Reshaping a nanobody against a Devosia ester cyclase

A helix-borne tyrosine stands out at this site on an ester cyclase from an unclassified Devosia. Leucine-bearing loops lie near it, and the site extends to strands carrying an arginine and another tyrosine. Every structure and binding outcome here is computed, and none is measured.

The target sequence is: MTDELLKQFYLHYIQAANARDFSAIADLISPDVTINGRSYRRDDVVDSLKSIVQAVPDFTWEVEELFVDDDRIAARLRDTGTPGQTWLGLESTGCRVDFTEFASYRIRDSRFAEMWFLMDYQAIARQLGVLP

The starting nanobody is: QVQLVESGGGSVQAGGSLRLSCAASGSISSFNLMGWYRQAPGKQRELVAAIFSGGDISYADFVKGRFTISRDNAKNTVYLQMNSLKPEDTAVYYCKAYRLRDGGGIDEAEYWGQGTQVTVSS

A model of the two together, with the target as the first chain:
Amino acid sequence: MTDELLKQFYLHYIQAANARDFSAIADLISPDVTINGRSYRRDDVVDSLKSIVQAVPDFTWEVEELFVDDDRIAARLRDTGTPGQTWLGLESTGCRVDFTEFASYRIRDSRFAEMWFLMDYQAIARQLGVLP
Amino acid sequence: QVQLVESGGGSVQAGGSLRLSCAASGSISSFNLMGWYRQAPGKQRELVAAIFSGGDISYADFVKGRFTISRDNAKNTVYLQMNSLKPEDTAVYYCKAYRLRDGGGIDEAEYWGQGTQVTVSS
């Protein structure tokens, strides 16, 4: 897959997530996928994304930087939303979150085979007012 | 699977002190957050104090200055030192721990203790 095709693959994934098109998301994930070094099934990833948007109905992923090399993608994202229920072990407070996420991926057979995520948990906790 | 066991509750007169302990059956260094919540009869459970994995600490406004949260990673225990207790502090106190094994929330766990009663008489 060319660099431009790999970038468009990732942007399509983000657009599908923001549109809540979980059927489209499922098609982009390998049946067996690793997340942060641990093995999961495709359905586990889709269910996790559903849980995010259930807890944070206005959740939005915005790609700020995108790098590709061979079969790998690296992204810096800006994530925003207002949690309406307990999310990530933090009670909702009516406050909006606006934080940085770093992610990287490996693509195999035109699907995500590896995914790595790091969200700024401390920033989320501070913005919700759980941490000063 | 982690178990949390609270201890140190009891009855005390107003102005007195108590120290609550929360012993975990496993390593507490892997938790993003550990903390104390309380629930008085007829009220919703509310945060009292929390300690985050990086050492940052949060206190609810009503307890700031009177209570101190701390942890001992070697003993897998979190403490709540409660001074200058008031009758309004009467509640069941619960220990909570939260772990996020991945950044996307796909593998998370929340654990609660069974609670320990604190009763403050006037």
């Amino acid at each position: 897959m060319t660099d431009e095709l790999l970038k468009q693959f990732y942007l399509h994934y983000i657009q599908a997530a923001n549109a809540r098109d979980f059927s489209a998301i499922a098609d982009l994930i390998s049946p067996d996928v690793t997340i942060n070094g641990r093995s999961y099934r495709r359905d586990d990833v889709v269910d996790s994304l559903k849980s995010i948007v259930q807890a944070v109905p206005d959740f939005t992923w915005e790609v700020e930087e995108l790098f590709v090399d061979d079969d790998r993608i690296a992204a810096r994202l800006r994530d925003t939303g207002t949690p309406g229920q307990t999310w990530l072990g933090l009670e909702s407070t009516g406050c909006r979150v606006d934080f940085t996420e770093f992610a990287s991926y490996r693509i195999r057979d035109s699907r995500f085979a590896e995914m790595w995520f790091l969200m700024d948990y401390q920033a989320i906790a501070r913005q919700l007012g759980v941490l000063p | 699977q982690v178990q949390l066991v609270e201890s140190g509750g009891g009855s005390v007169q107003a102005g007195g002190s108590l120290r609550l302990s929360c012993a975990a059956s496993g390593s507490i260094s892997s938790f993003n957050l550990m903390g104390w919540y309380r629930q008085a009869p007829g009220k919703q459970r509310e945060l009292v104090a929390a300690i985050f994995s990086g050492g940052d600490i949060s206190y609810a406004d009503f307890v700031k200055g009177r209570f101190t949260i701390s942890r001992d990673n070697a003993k897998n225990t979190v403490y709540l030192q409660m001074n200058s207790l008031k009758p309004e502090d009467t509640a069941v106190y619960y220990c909570k721990a939260y772990r996020l094994r991945d950044g996307g929330g796909i593998d998370e766990a929340e654990y609660w203790g069974q609670g320990t009663q604190v009763t403050v008489s006037s």

Numbering is sequential along each chain, without an antibody scheme. The helical tyrosine is target Y121, initially touched by binder N32 in CDR1, F52 in CDR2 and Y98 in CDR3. Each mutant carries swaps in the template, meaning the best binder so far.

Put simply, G54L with D56I is predicted to make this binder stick less tightly. In CDR2, I56 still touches target L131 but cannot keep the aspartate's salt bridge to target R126, while L54 finds no steady partner. The lost charge pair may matter, though neither swap is tested alone.

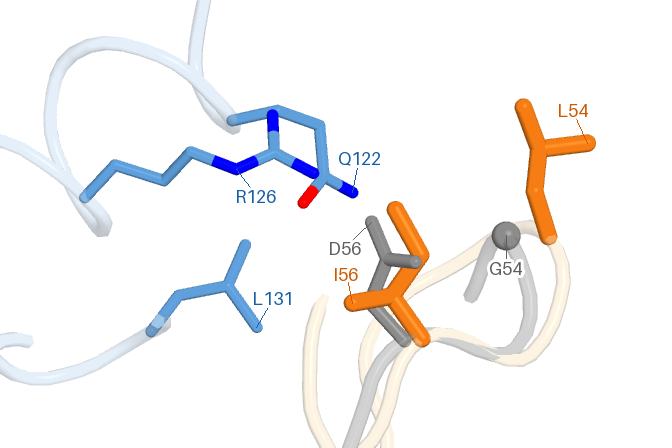
Binder D56I and G54L appear near target Q122, R126 and L131, with old side chains gray, new ones orange and target residues blue. In every panel, a dashed line is a polar contact in that particular model; only those that persist from model to model count as bonds in the text.

According to the structural model, S58T with Y98T greatly decreases binding. In the template, CDR2's S58 hydrogen-bonds to the backbone of target V130, and Y98 lies against target L88, G89 and Y121. The mutant cannot be placed reliably, so we can only suspect that threonine is too small to replace the ring.

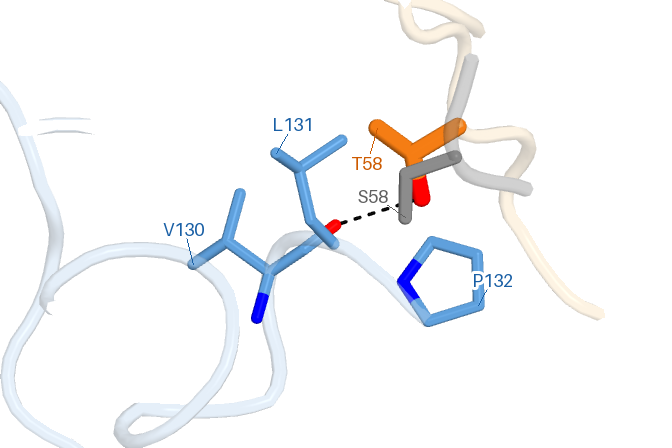
Binder S58T is shown with target V130, L131 and P132.

The F52L and G54Y mutant, built from the same template, is the weaker predicted binder. F52 spans target L90, Y121, Q122, A125 and L131, whereas leucine keeps only Q122 and L131. Y54 also meets Q122, but binder D107 loses its hydrogen bond to target Y40. Reduced hydrophobic coverage is one plausible cause.

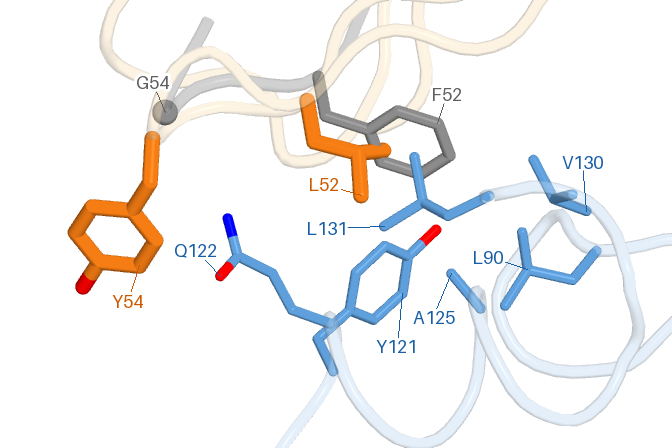
Binder F52L and G54Y are shown with target residues including Y121, Q122 and L131.

What I57M with D107N does, basically, is leave predicted binding about as it was, so neither is kept. CDR2 position 57 only grazes target L131 and P132 with either side chain. In CDR3, N107 preserves the hydrogen bond to target Y40, suggesting that this contact needs no negative charge.

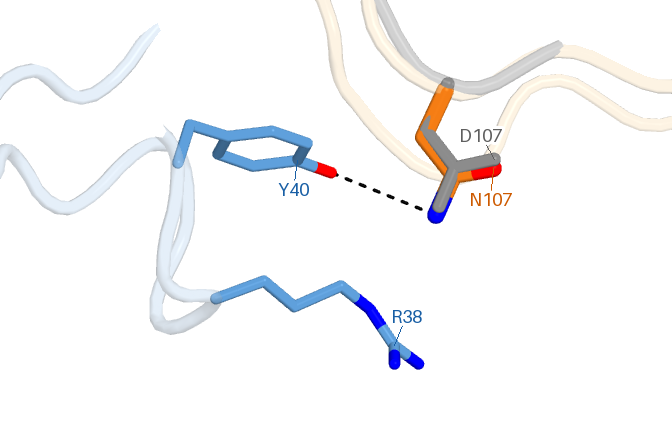
Binder D107N is shown beside target R38 and Y40.

If the binder undergoes N32E and G103F, its complex is expected to form about as readily, and the template stands. E32 still meets target Y121. In CDR3, F103 reaches a largely hydrophobic patch including target I35, V45, L49 and F117, but binder I106 loses I35 and V45, and binder F52 loses target L90. The gains and losses may cancel.

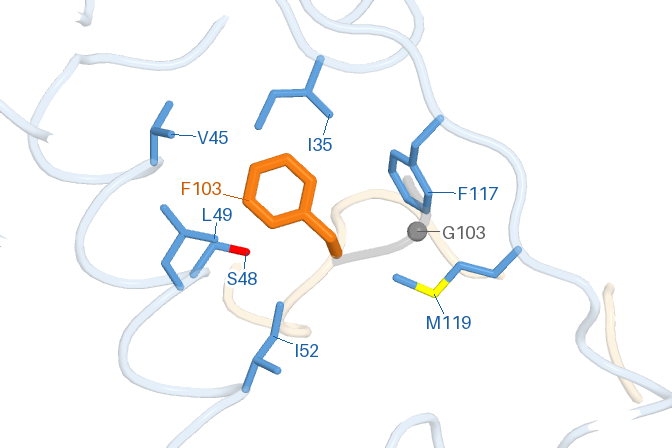
Binder G103F is shown near target I35, V45, L49 and F117, with the old binder laid onto the new pose.

For the N32P mutant, the modelled interface binds worse. Proline touches target Y121 as asparagine does, while binder D102 loses contact with target I35. Proline's rigid backbone may suit CDR1 poorly, but the contacts offer no clear explanation.

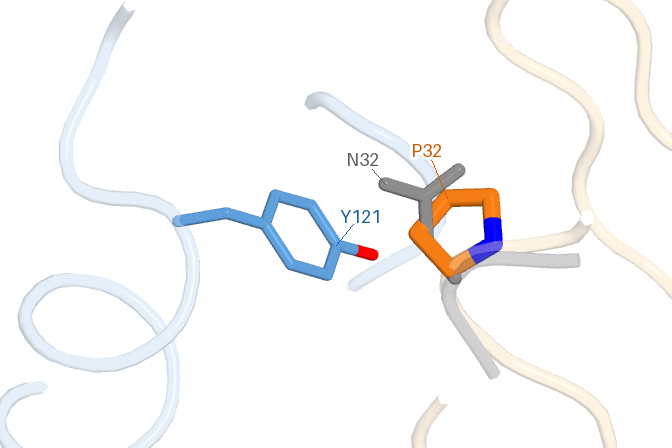
Binder N32P is shown beside target Y121.

Put simply, F52Y is predicted to make the binder stick far less tightly. Tyrosine keeps target L90 and L131 but loses Y121, Q122 and A125 on the target helix. The only addition is a hydroxyl, so this mostly nonpolar spot probably lacks the room or the polar partner for it.

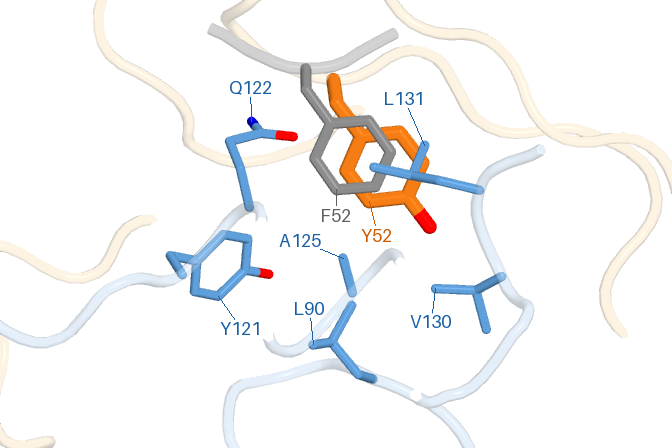
Binder F52Y is shown among target L90, Y121, Q122, A125, V130 and L131.

According to the model, L100Y decreases binding. This CDR3 residue leaves target L88 for M119 and Y121, forming a hydrogen bond to the M119 backbone. Meanwhile, binder F52 loses target L90 and binder I106 loses target I35. Accommodating the ring may cost more than the new bond returns.

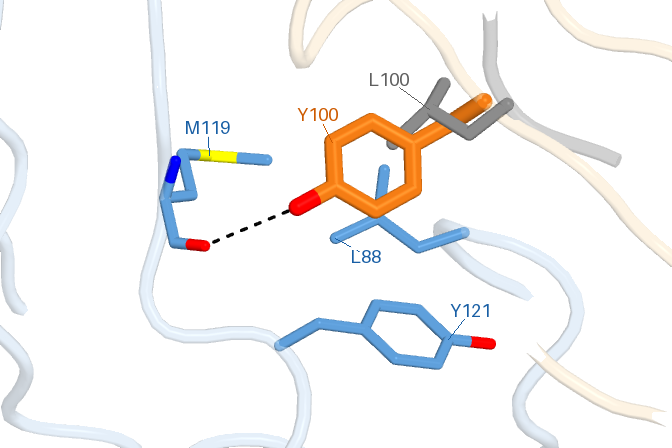
Binder L100Y is shown with target L88, M119 and Y121.

The Y98Q mutant, built from the still unchanged template, is a much weaker binder in prediction. Its placement is too uncertain to assign contacts. This single swap isolates position 98 and suggests that a flexible polar amide cannot replace a flat ring against target L88 and G89.

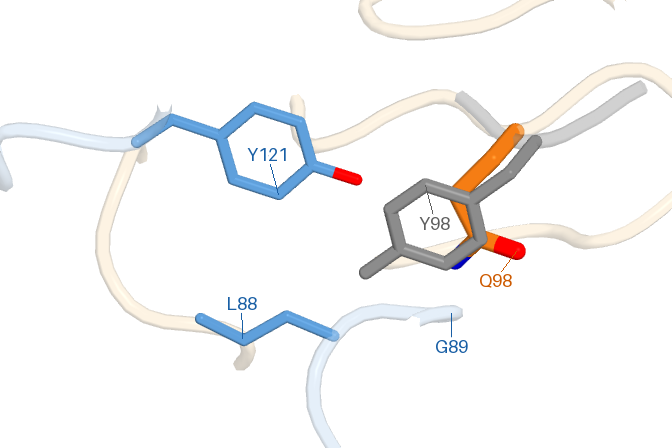
Binder Y98Q is shown with target L88, G89 and Y121.

What D102E does, basically, is reduce predicted binding. In CDR3, aspartate touches target I35 and N36, while glutamate keeps N36, adds a backbone hydrogen bond to it and loses I35. With the charge unchanged, the extra length is the likely difficulty.

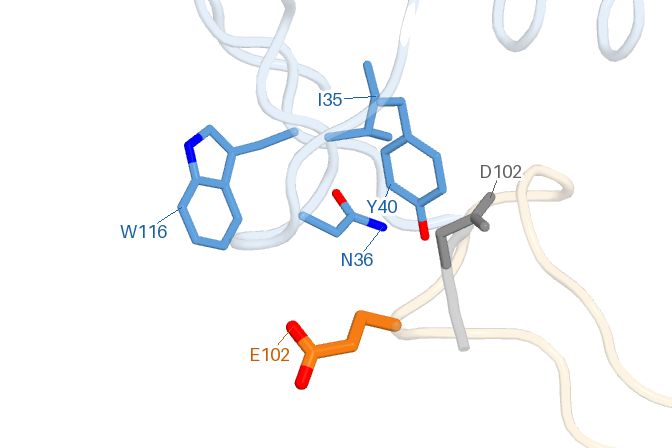
Binder D102E is shown with target I35, N36, Y40 and W116.

If the binder undergoes L33Y and Y98S, its complex is expected to form much less readily. CDR1's L33 only brushes target G89, L90 and Y121 in the template, and no dependable arrangement emerges for the mutant. The result fits the earlier losses of the ring at 98, although L33Y may contribute.

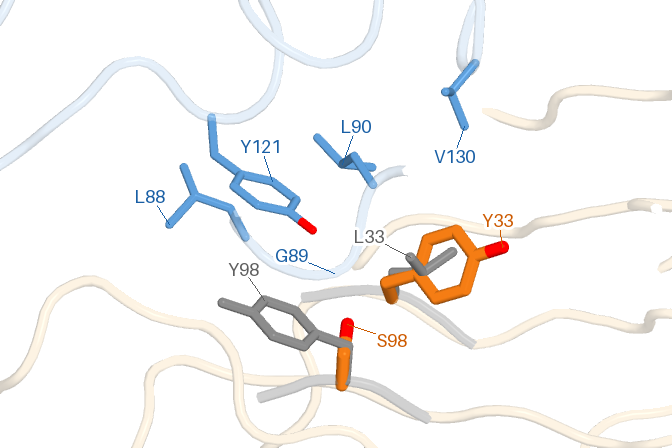
Binder Y98S and L33Y are shown near target L88, G89, L90 and Y121, with the mutant laid onto the earlier design's pose.

For the G54N and Y98F mutant, the modelled interface binds better, and both swaps enter the template. N54, like glycine, hardly reaches target Q122. F98 keeps a ring against target L88 and G89, though no longer against Y121. Elsewhere, binder D102 gains target Y40, and binder R101 is relieved of the nearby positive charge of target R38. The hydroxyl at 98 appears dispensable, but neither swap can take sole credit.

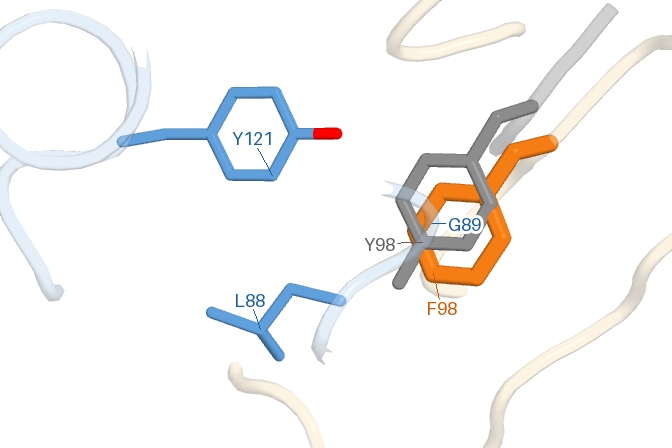
Binder Y98F is shown with target L88, G89 and Y121.

Put simply, D107I is predicted to make the new template stick less tightly. Isoleucine rests against target Y40 but cannot hydrogen-bond to it, and binder S58 loses contact with target L131. Together with the tolerated asparagine, this suggests that position 107 prefers a polar partner for the tyrosine.

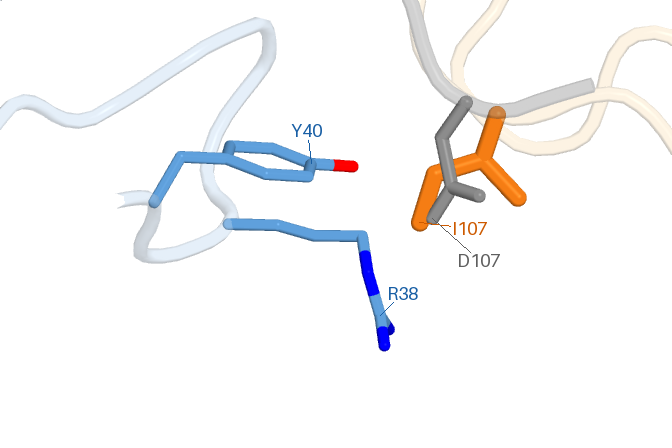
Binder D107I is shown beside target R38 and Y40.

According to the structural model, S58G increases binding, and it joins the template. Glycine gives up serine's hydrogen bond to the backbone of target V130 and only skims that loop, while binder F52 gains contact with V130. Removing a side chain may let the loop settle against the ring.

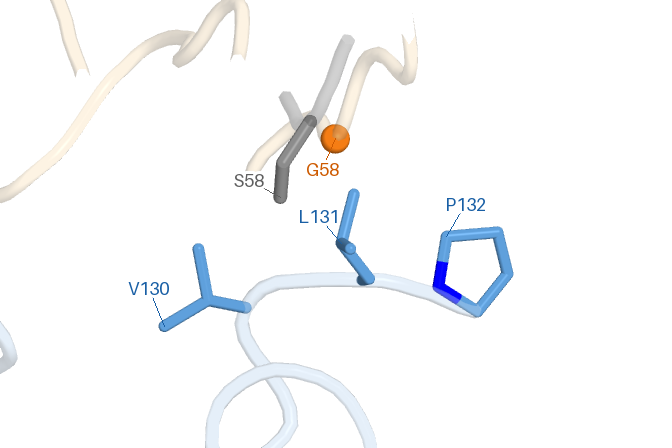
Binder S58G is shown with target V130, L131 and P132.

The L100M and G104T mutant, built from that template, is the stronger predicted binder and replaces it. By this stage, L100 and G104 make only glancing contacts from CDR3. M100 now reaches target L88 and Y121, and T104 meets target F117. Flexible methionine may fit where tyrosine does not, though the two swaps are not separated. The gain comes despite like charges approaching, with binder R101 near target R38 and binder E110 near target E91.

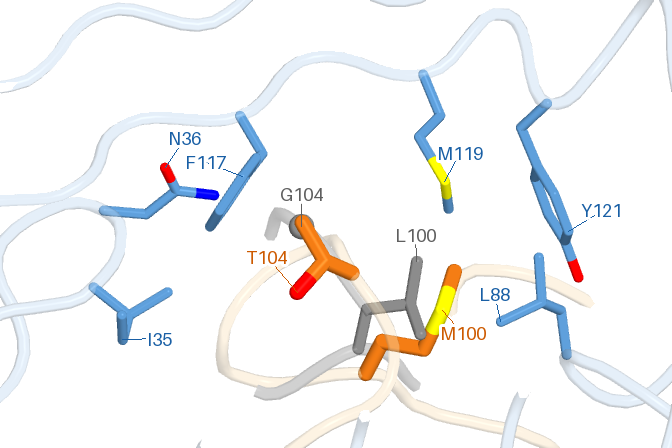
Binder G104T and L100M are shown with target residues including L88, F117 and Y121.

What N32F does, basically, is reduce modelled binding. Phenylalanine presses on target Y121, which asparagine now scarcely touches, but binder F52 loses target A125 and binder D102 loses target Y40. The bulky ring may disturb more useful packing.

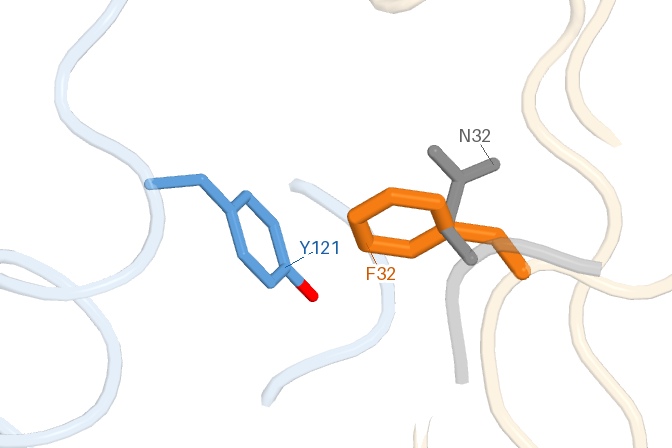
Binder N32F is shown beside target Y121.

If the binder undergoes G105H, its complex is expected to form about as readily, so the swap is not kept. Where CDR3's glycine only brushes target L88, histidine contacts target S48, I52 and L88 and hydrogen-bonds to the S48 backbone. Binder D102 trades target Y40 for a salt bridge to target R38. However, binder T104 loses target F117 and binder D107 loses its hydrogen bond to Y40, which may offset the gains.

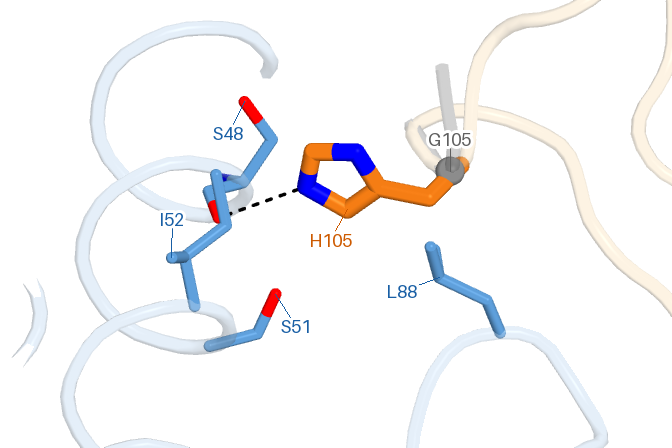
Binder G105H is shown with target S48, S51, I52 and L88.

The best design overall carries G54N, S58G, Y98F, L100M and G104T. It is predicted to bind far better than the starting nanobody, and its interface is modelled with confidence.

Its sequence is: QVQLVESGGGSVQAGGSLRLSCAASGSISSFNLMGWYRQAPGKQRELVAAIFSNGDIGYADFVKGRFTISRDNAKNTVYLQMNSLKPEDTAVYYCKAFRMRDGTGIDEAEYWGQGTQVTVSS

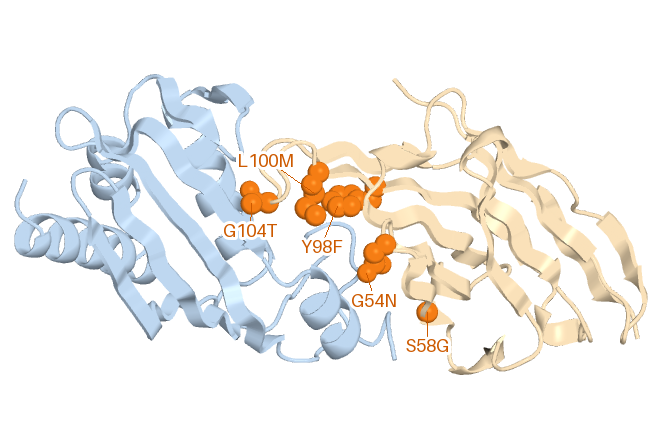
The whole final complex shows the target in pale blue, the binder in pale orange and the side chains that differ from the start as orange spheres.

For this target, the predictions favor two phenylalanines on the binder: F52 among target L90, Y121, A125, V130 and L131, and F98 against target L88 and G89. They also favor glycine at binder position 58 and, taken as a pair, M100 and T104 reaching target L88, Y121 and F117. Near target N36 and Y40, they prefer the shorter aspartate at binder 102 and a hydrogen-bonding side chain at 107. The final model also sets hydrophobic binder I106 against target I35 and Y40, and polar binder Y37 and K96 against target E91, though no swap tests these.

The predictions argue against removing the ring at binder 98, adding a hydroxyl at 52, or placing tyrosine at 100, isoleucine at 107, or proline or phenylalanine at 32. Making 54 and 56 hydrophobic together is also disfavored. Extra bulk appears to bring little when its new contacts displace those the binder already makes.